Researcher: The target is a cupin from Flavobacteriaceae: MSQNSSNQLFFLADEMQWEIASTGVLRQLTGFDDRVMMVNVRFKEGAIGPMHKHTHTQLTYVAEGKFEVTIESDTCVLKKGDSFQVPSNSLHGVLCIEEGILIDVFSPMRADFIK
The starting binder is a nanobody: EVQLVESGGGLVQPGGSLRLSCAASGFTFSKYAMSWVRQAPGKGLEWIGRIYSLGDTSYNPSLKSLVTISRDNSKNTLYLQMNSLRAEDTATYYCARINLGRGDGFDIWGQGTTVTVSS

Predicted structure:
């Protein structure tokens, strides 16, 4: 049950499975359609969200923990309640300082996460 | 050319203190998280700790009370302060740059500096 159909309306955290995204990083898809997608991402302390880029515009909310976030040449430490925006094709990555959860929203959807 | 060069190793008496330095060149030091790692003779690698680009730190729990990692981004230099040294702290000490591209491991290592703790 790691992937959701575009017709599902409610996504209960305790019923969704976590998938390994990279070392120390788990991903859990929630709601999406072709225009937008929301994803929960859990990081262990010290885990790295590698520097990368994609065409999708991204908004990210820090639900728990503390992260050092780099977008192009700018770096900022963000904690619970903070957020960031990644414009299309902008190089970005995160370093987890204190174990936590990021909520990523993409537009359009990350079709690569479904398959 | 990307380089990390450690210095400050040597012979030290038990109970002593030592500060190691790691000079970085060929890259934008201030944008990288860095680590210290050590290897005692005949043993595997032991992670000491990490310092993030803006100064937050994380340590190996078994070493946390004995070491302090700091950085001076204006001098492109990483430091390891070690206190209350014991014979088991004899090792080669390496600084390493955290690989931001793939999220695992270290992509650049120094050649290491040797610390010998002996009376």

Modeller: All structures and shifts in binding here are computed predictions, with no measurement to confirm them.

Researcher: Numbering each chain sequentially, tell me what L to Y at position 54 of the binder does to affinity.

Modeller: It lowers predicted affinity sharply. In CDR2, L54 rests against target T75, C76 and V77, and its backbone hydrogen-bonds to target E68. The variant has no reliable placement, perhaps because tyrosine is too bulky for this patch.

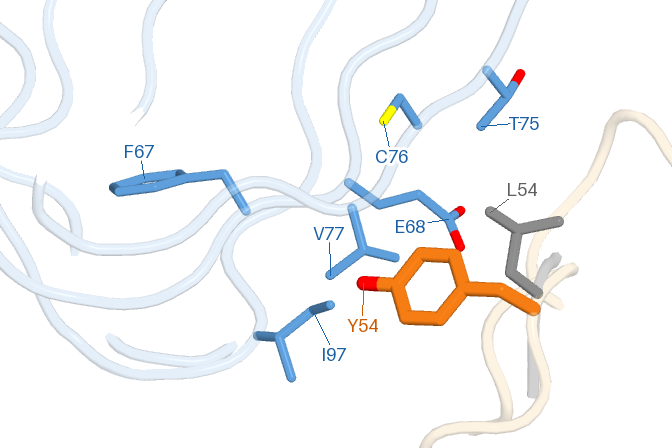
L to Y at position 54 on the parent's pose, with the old side chain gray, the new one orange and target residues, including E68, T75, C76 and V77, blue. In every panel, a dashed line is a polar contact in that particular model; the description keeps to bonds found in a majority of the models.

Researcher: What's the likely effect of Y to M at position 52?

Modeller: Likely a large loss in binding. Y52, also in CDR2, lies against target L95, C96 and I97 and hydrogen-bonds to the C96 backbone. Methionine has neither the ring nor the hydroxyl, which may be why no convincing complex emerges.

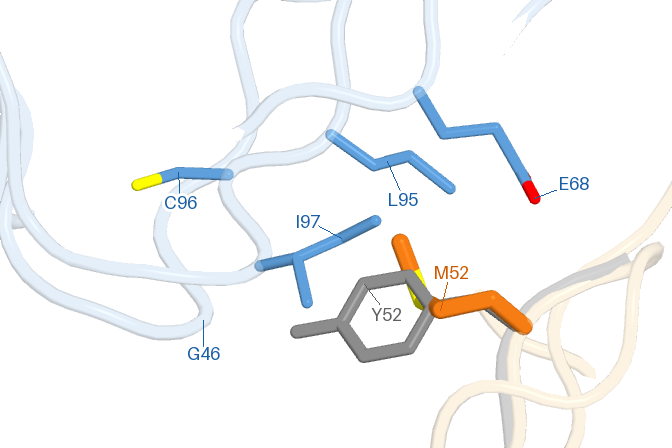
Y to M at position 52 on the parent's pose, near target L95, C96 and I97.

Researcher: Does L to G at position 54 hurt binding?

Modeller: Yes, predicted binding suffers badly, and the pose is uncertain. Glycine could still offer the backbone bond to target E68, so the missing side chain over target T75, C76 and V77 is a likelier cause, along with added flexibility.

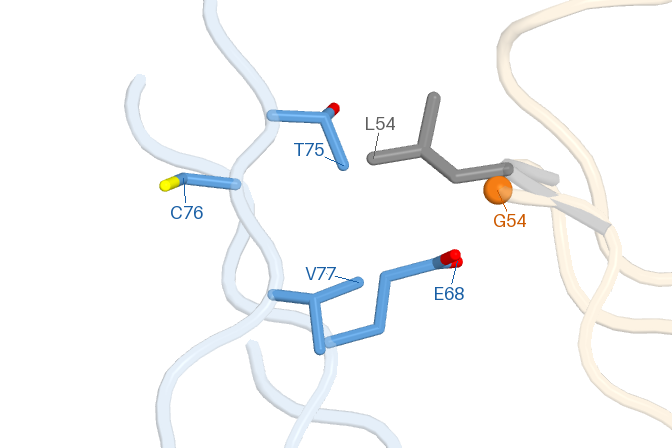
L to G at position 54 on the parent's pose, near target E68, T75, C76 and V77.

Researcher: Does the variant with L to V at position 100 and G to Q at position 101 bind less well than the parent?

Modeller: Yes, far less well in the prediction, with no dependable pose. In CDR3, L100 pairs backbone to backbone with target M51 and contacts target L95, while G101 grazes target P50. Shorter valine may fail to reach L95, or glutamine may strain the loop, but the two effects can't be separated.

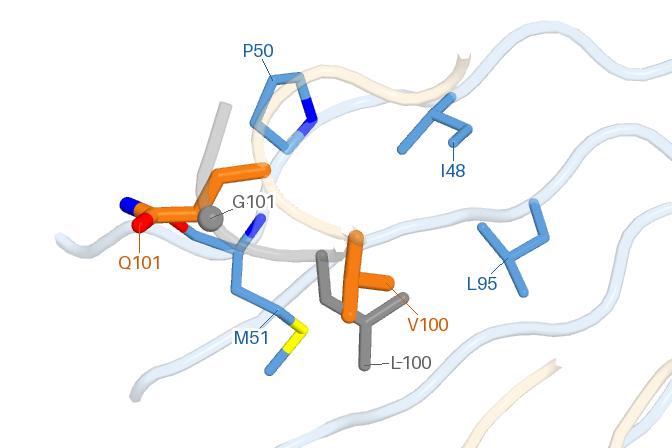
L to V at position 100 and G to Q at position 101 on the parent's pose, near target P50, M51 and L95.

Researcher: Y to W at position 52: good idea or bad idea for binding?

Modeller: Bad idea; predicted binding drops steeply, and the binder can't be placed with confidence. Tryptophan is aromatic, but it is larger and lacks the hydroxyl, so it probably can't reproduce tyrosine's fit around target C96.

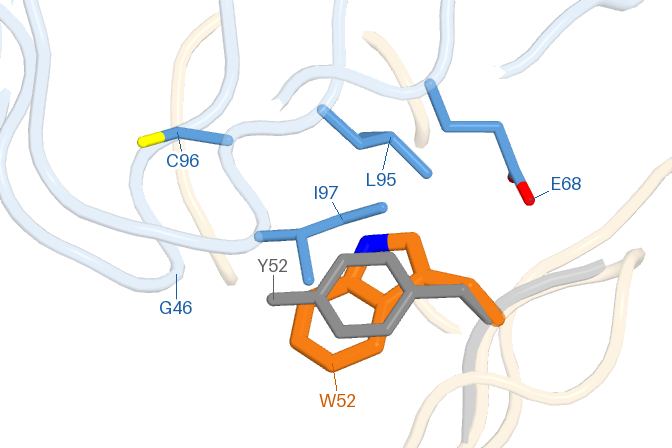
Y to W at position 52 on the parent's pose, near target L95, C96 and I97.

Researcher: Describe the change in predicted affinity from A to P at position 33 together with G to P at position 103.

Modeller: Predicted affinity rises, and this variant becomes the parent. Glancing contacts become close ones: P33 in CDR1 meets target L95, and P103 in CDR3 meets target I48 and P50. Meanwhile binder R50 loses its hydrogen bond and packing with target G46, and binder I98 loses its packing with target I48. The prolines may help by covering nonpolar surface and stiffening the loops, though neither can be credited alone.

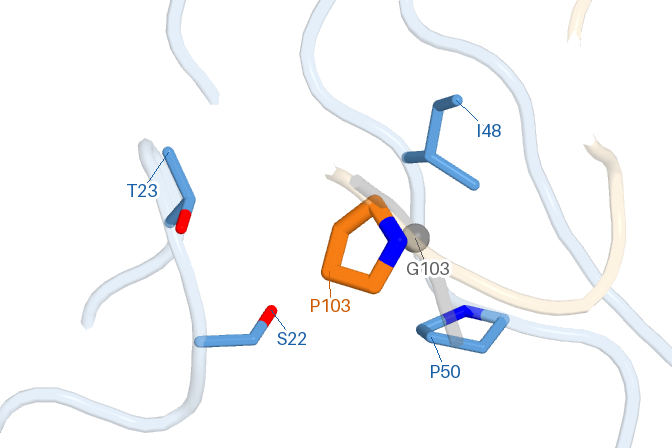
G to P at position 103, near target S22, T23, I48 and P50.

Researcher: Tell me what K to R at position 31 does to affinity.

Modeller: It lowers predicted affinity greatly. K31 in CDR1 only brushes target S73, and arginine brushes target T70, E72 and S73. The charge is kept, and binder L54 even gains contact with target E68, so the contacts don't explain the loss.

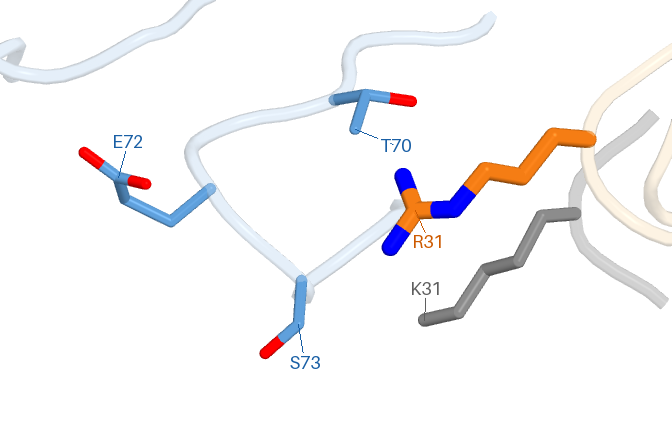
K to R at position 31, near target T70, E72 and S73.

Researcher: What's the likely effect of S to Y at position 53?

Modeller: Likely a large loss in binding. S53 in CDR2 hydrogen-bonds to target E68 through both backbone and side chain. The variant gives no trustworthy pose, possibly because a long, rigid ring doesn't fit there.

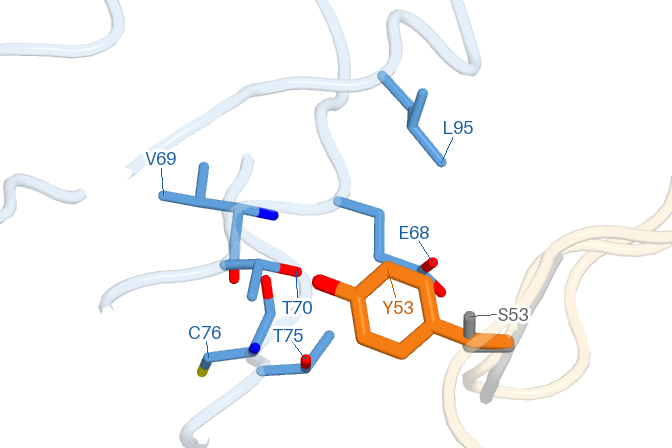
S to Y at position 53 on the parent's pose, near target E68, T70 and T75.

Researcher: Does L to H at position 54 hurt binding?

Modeller: Yes, it is predicted to hurt severely, leaving the binding mode unresolved. Flat, polar histidine is probably a poor substitute for leucine against the nonpolar parts of target T75, C76 and V77.

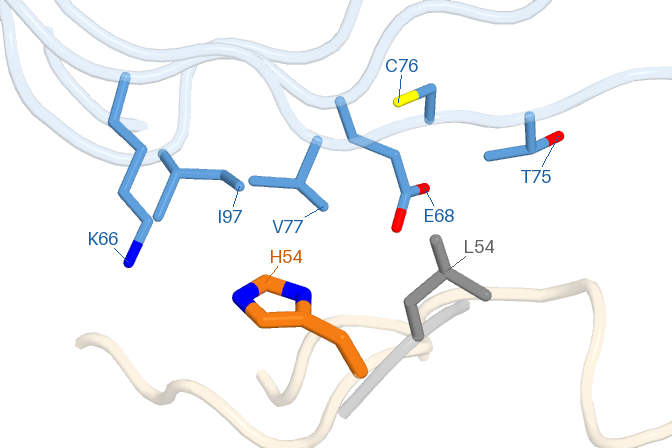
L to H at position 54, near target E68, T75, C76 and V77.

Researcher: Does the variant with Y to L at position 52 bind less well than the parent?

Modeller: Yes, it is expected to bind far less well, and its placement is doubtful. Leucine is hydrophobic like target L95 and I97, but its side chain can't hydrogen-bond to the target's C96 backbone. Hydrophobicity alone seems insufficient.

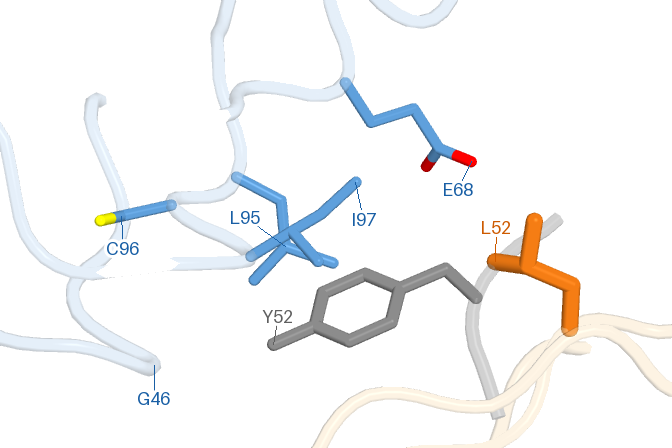
Y to L at position 52, near target L95, C96 and I97.

Researcher: Y to H at position 52: good idea or bad idea for binding?

Modeller: Bad idea; modelled binding drops heavily, again without a reliable pose. Histidine offers a ring and a hydrogen-bonding group, but it may be too short to cover target L95 and I97 while reaching the C96 backbone.

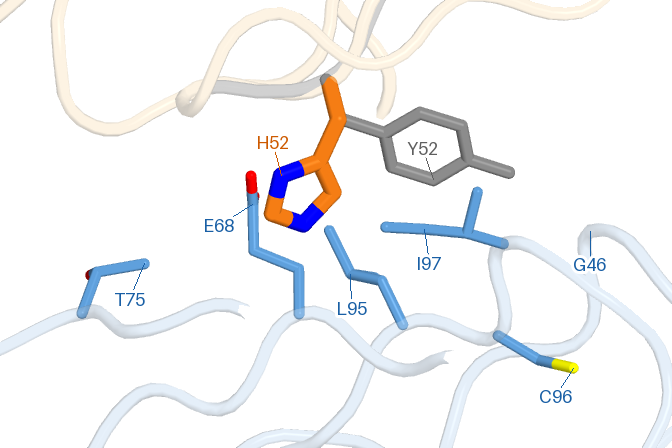
Y to H at position 52 on the parent's pose, near target L95, C96 and I97.

Researcher: Describe the change in predicted affinity from P to Q at position 103.

Modeller: Predicted affinity holds about steady, and the parent keeps proline. P103 sits against target I48 and P50. Glutamine gives up P50 but contacts target S22, T23 and I48, with hydrogen bonds to S22 and the I48 backbone. Those gains may just offset the lost rigidity and the cost of taking a polar group out of water.

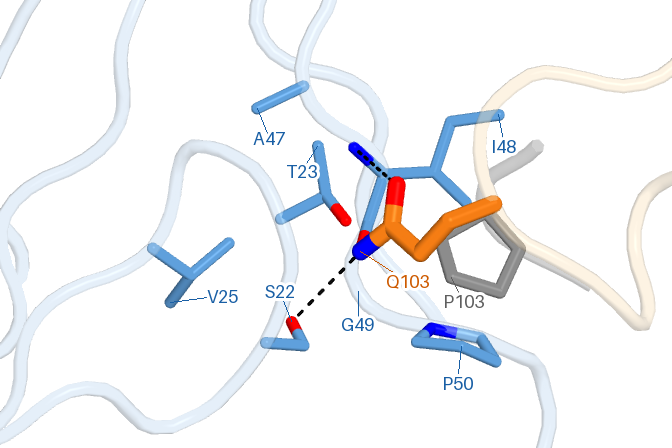
P to Q at position 103, near target S22, T23, I48 and P50.

Researcher: Tell me what S to I at position 53 does to affinity.

Modeller: It raises predicted affinity greatly, and this variant becomes the parent. Isoleucine loses serine's side-chain hydrogen bond to target E68, keeps the backbone one, and nestles against target E68 and T75. Binder Y52 now contacts E68 too, and binder R50 regains its bond and packing with target G46. A compact, branched side chain seems to fill space that serine leaves empty and tyrosine would overfill.

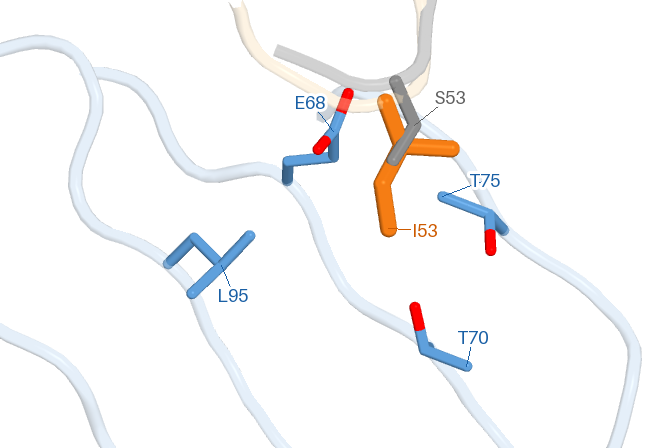
S to I at position 53, near target E68, T70, T75 and L95.

Researcher: What's the likely effect of G to W at position 101?

Modeller: Likely a gain in binding, and the change is carried forward. Glycine only skims target P50, whereas tryptophan lies against target M51 and L91, plausibly burying more nonpolar surface. Glycine therefore appears dispensable, though that doesn't settle which change harmed the earlier variant with V100 and Q101.

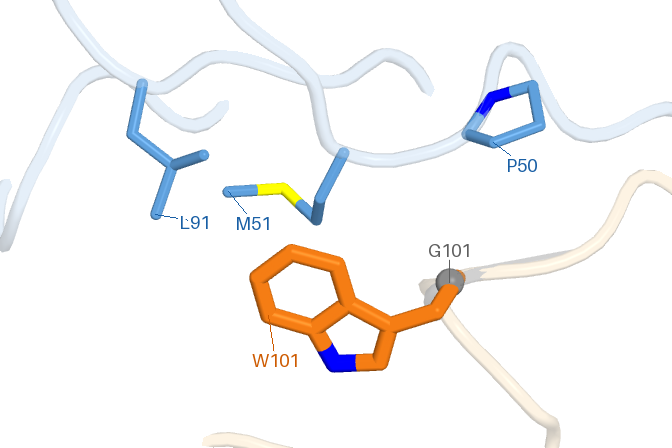
G to W at position 101, near target P50, M51 and L91.

Researcher: Does R to N at position 50 hurt binding?

Modeller: Yes, it hurts predicted binding. In the current parent, R50 of CDR2 makes only light contact with target E45 and G46, and asparagine just grazes G46. Elsewhere, binder S58 and Y59 gain contacts with target E45, and S58 bonds to the target's I97 backbone. However, binder Y52 loses packing with target E68 and C96, and binder K31 loses a hydrogen bond to the target's S73 backbone. The harm may come indirectly, from a shift in how the binder sits.

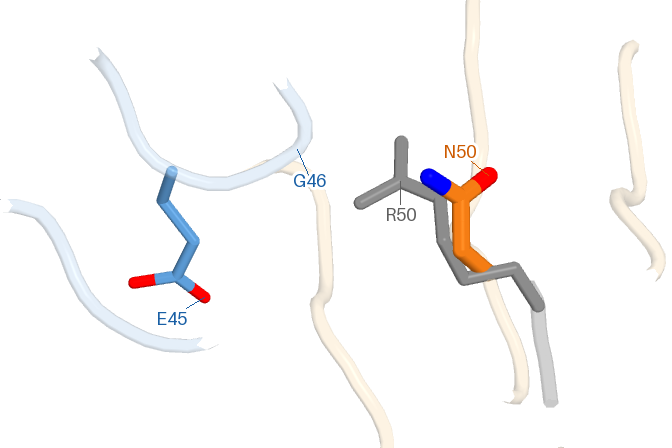
R to N at position 50, near target E45 and G46.

Researcher: Does the variant with R to Y at position 50 and L to N at position 54 bind less well than the parent?

Modeller: Yes, far less well by prediction, with no clear docking arrangement. R50 has little direct contact, while L54 presses against target E68, T75, C76 and V77. Polar asparagine is a plausible culprit given the other losses at 54, but replacing R50 alone also hurts, so either change could contribute.

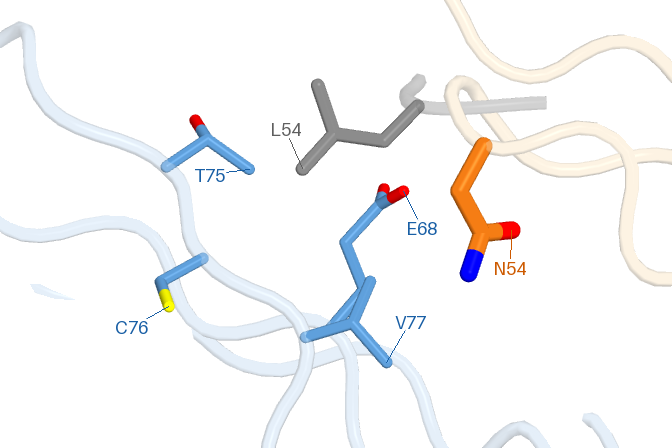
L to N at position 54, near target E68, T75, C76 and V77.

Researcher: Y to W at position 52, now on this parent: good idea or bad idea for binding?

Modeller: Bad idea; predicted binding again drops steeply, and no pose is convincing. Y52 here touches target E68, L95, C96 and I97 and keeps its bond to the C96 backbone. The changes around it apparently make tryptophan no easier to accommodate.

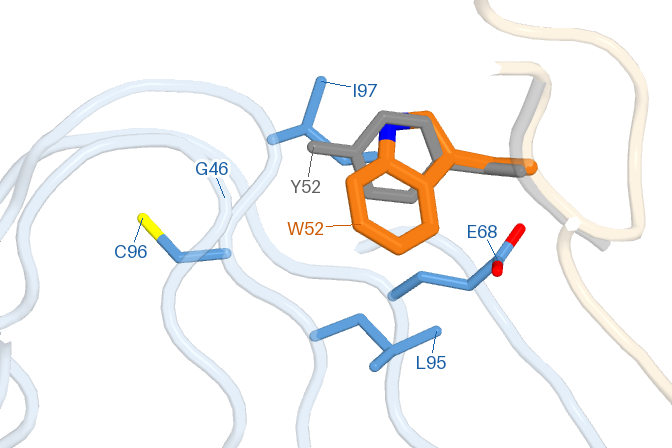
Y to W at position 52 on the parent's pose, near target E68, L95, C96 and I97.

Researcher: Describe the change in predicted affinity from P to F at position 103.

Modeller: Predicted affinity stays about level, so proline remains. In this parent P103 rests on target S22 and P50, and phenylalanine does the same, while binder D104 loses its packing with target T23. The larger ring seems to be tolerated without adding anything overall.

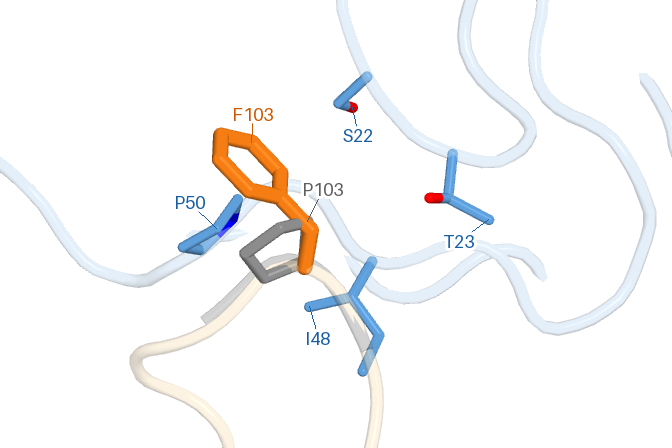
P to F at position 103, near target S22, T23, I48 and P50.

Researcher: Which design comes out best?

Modeller: The one combining A to P at position 33, S to I at position 53, G to W at position 101 and G to P at position 103. It is predicted to bind far better than the start, with a confidently modelled interface. Its sequence is: EVQLVESGGGLVQPGGSLRLSCAASGFTFSKYPMSWVRQAPGKGLEWIGRIYILGDTSYNPSLKSLVTISRDNSKNTLYLQMNSLRAEDTATYYCARINLWRPDGFDIWGQGTTVTVSS

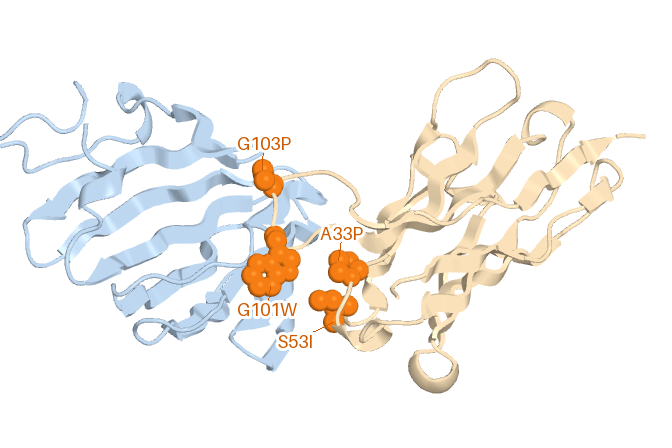
The whole final complex, with the target pale blue, the binder pale orange and the side chains that differ from the start as orange spheres.

Researcher: What does this target want from a binder?

Modeller: The predictions favor a closely fitted CDR2 on the target's strands. That means tyrosine at 52 to cover target L95 through I97 and bond to the C96 backbone, then isoleucine at 53 and leucine at 54, which together cover target T75 through V77 while their backbones bond to target E68. Binder D56 adds a salt bridge to target K66, though no variant tests it.

In CDR3, they favor tryptophan at 101 against target M51 and L91, beside binder L100 and its backbone bond to M51. Prolines at 33 and 103 help as a pair, although 103 accepts glutamine or phenylalanine about equally well.

They argue against replacing binder Y52 or L54, even with other aromatic or hydrophobic residues, and against tyrosine at 53 or valine at 100 paired with glutamine at 101. They also favor keeping binder K31 and R50, where a change can cost predicted binding even though the direct contacts look slight.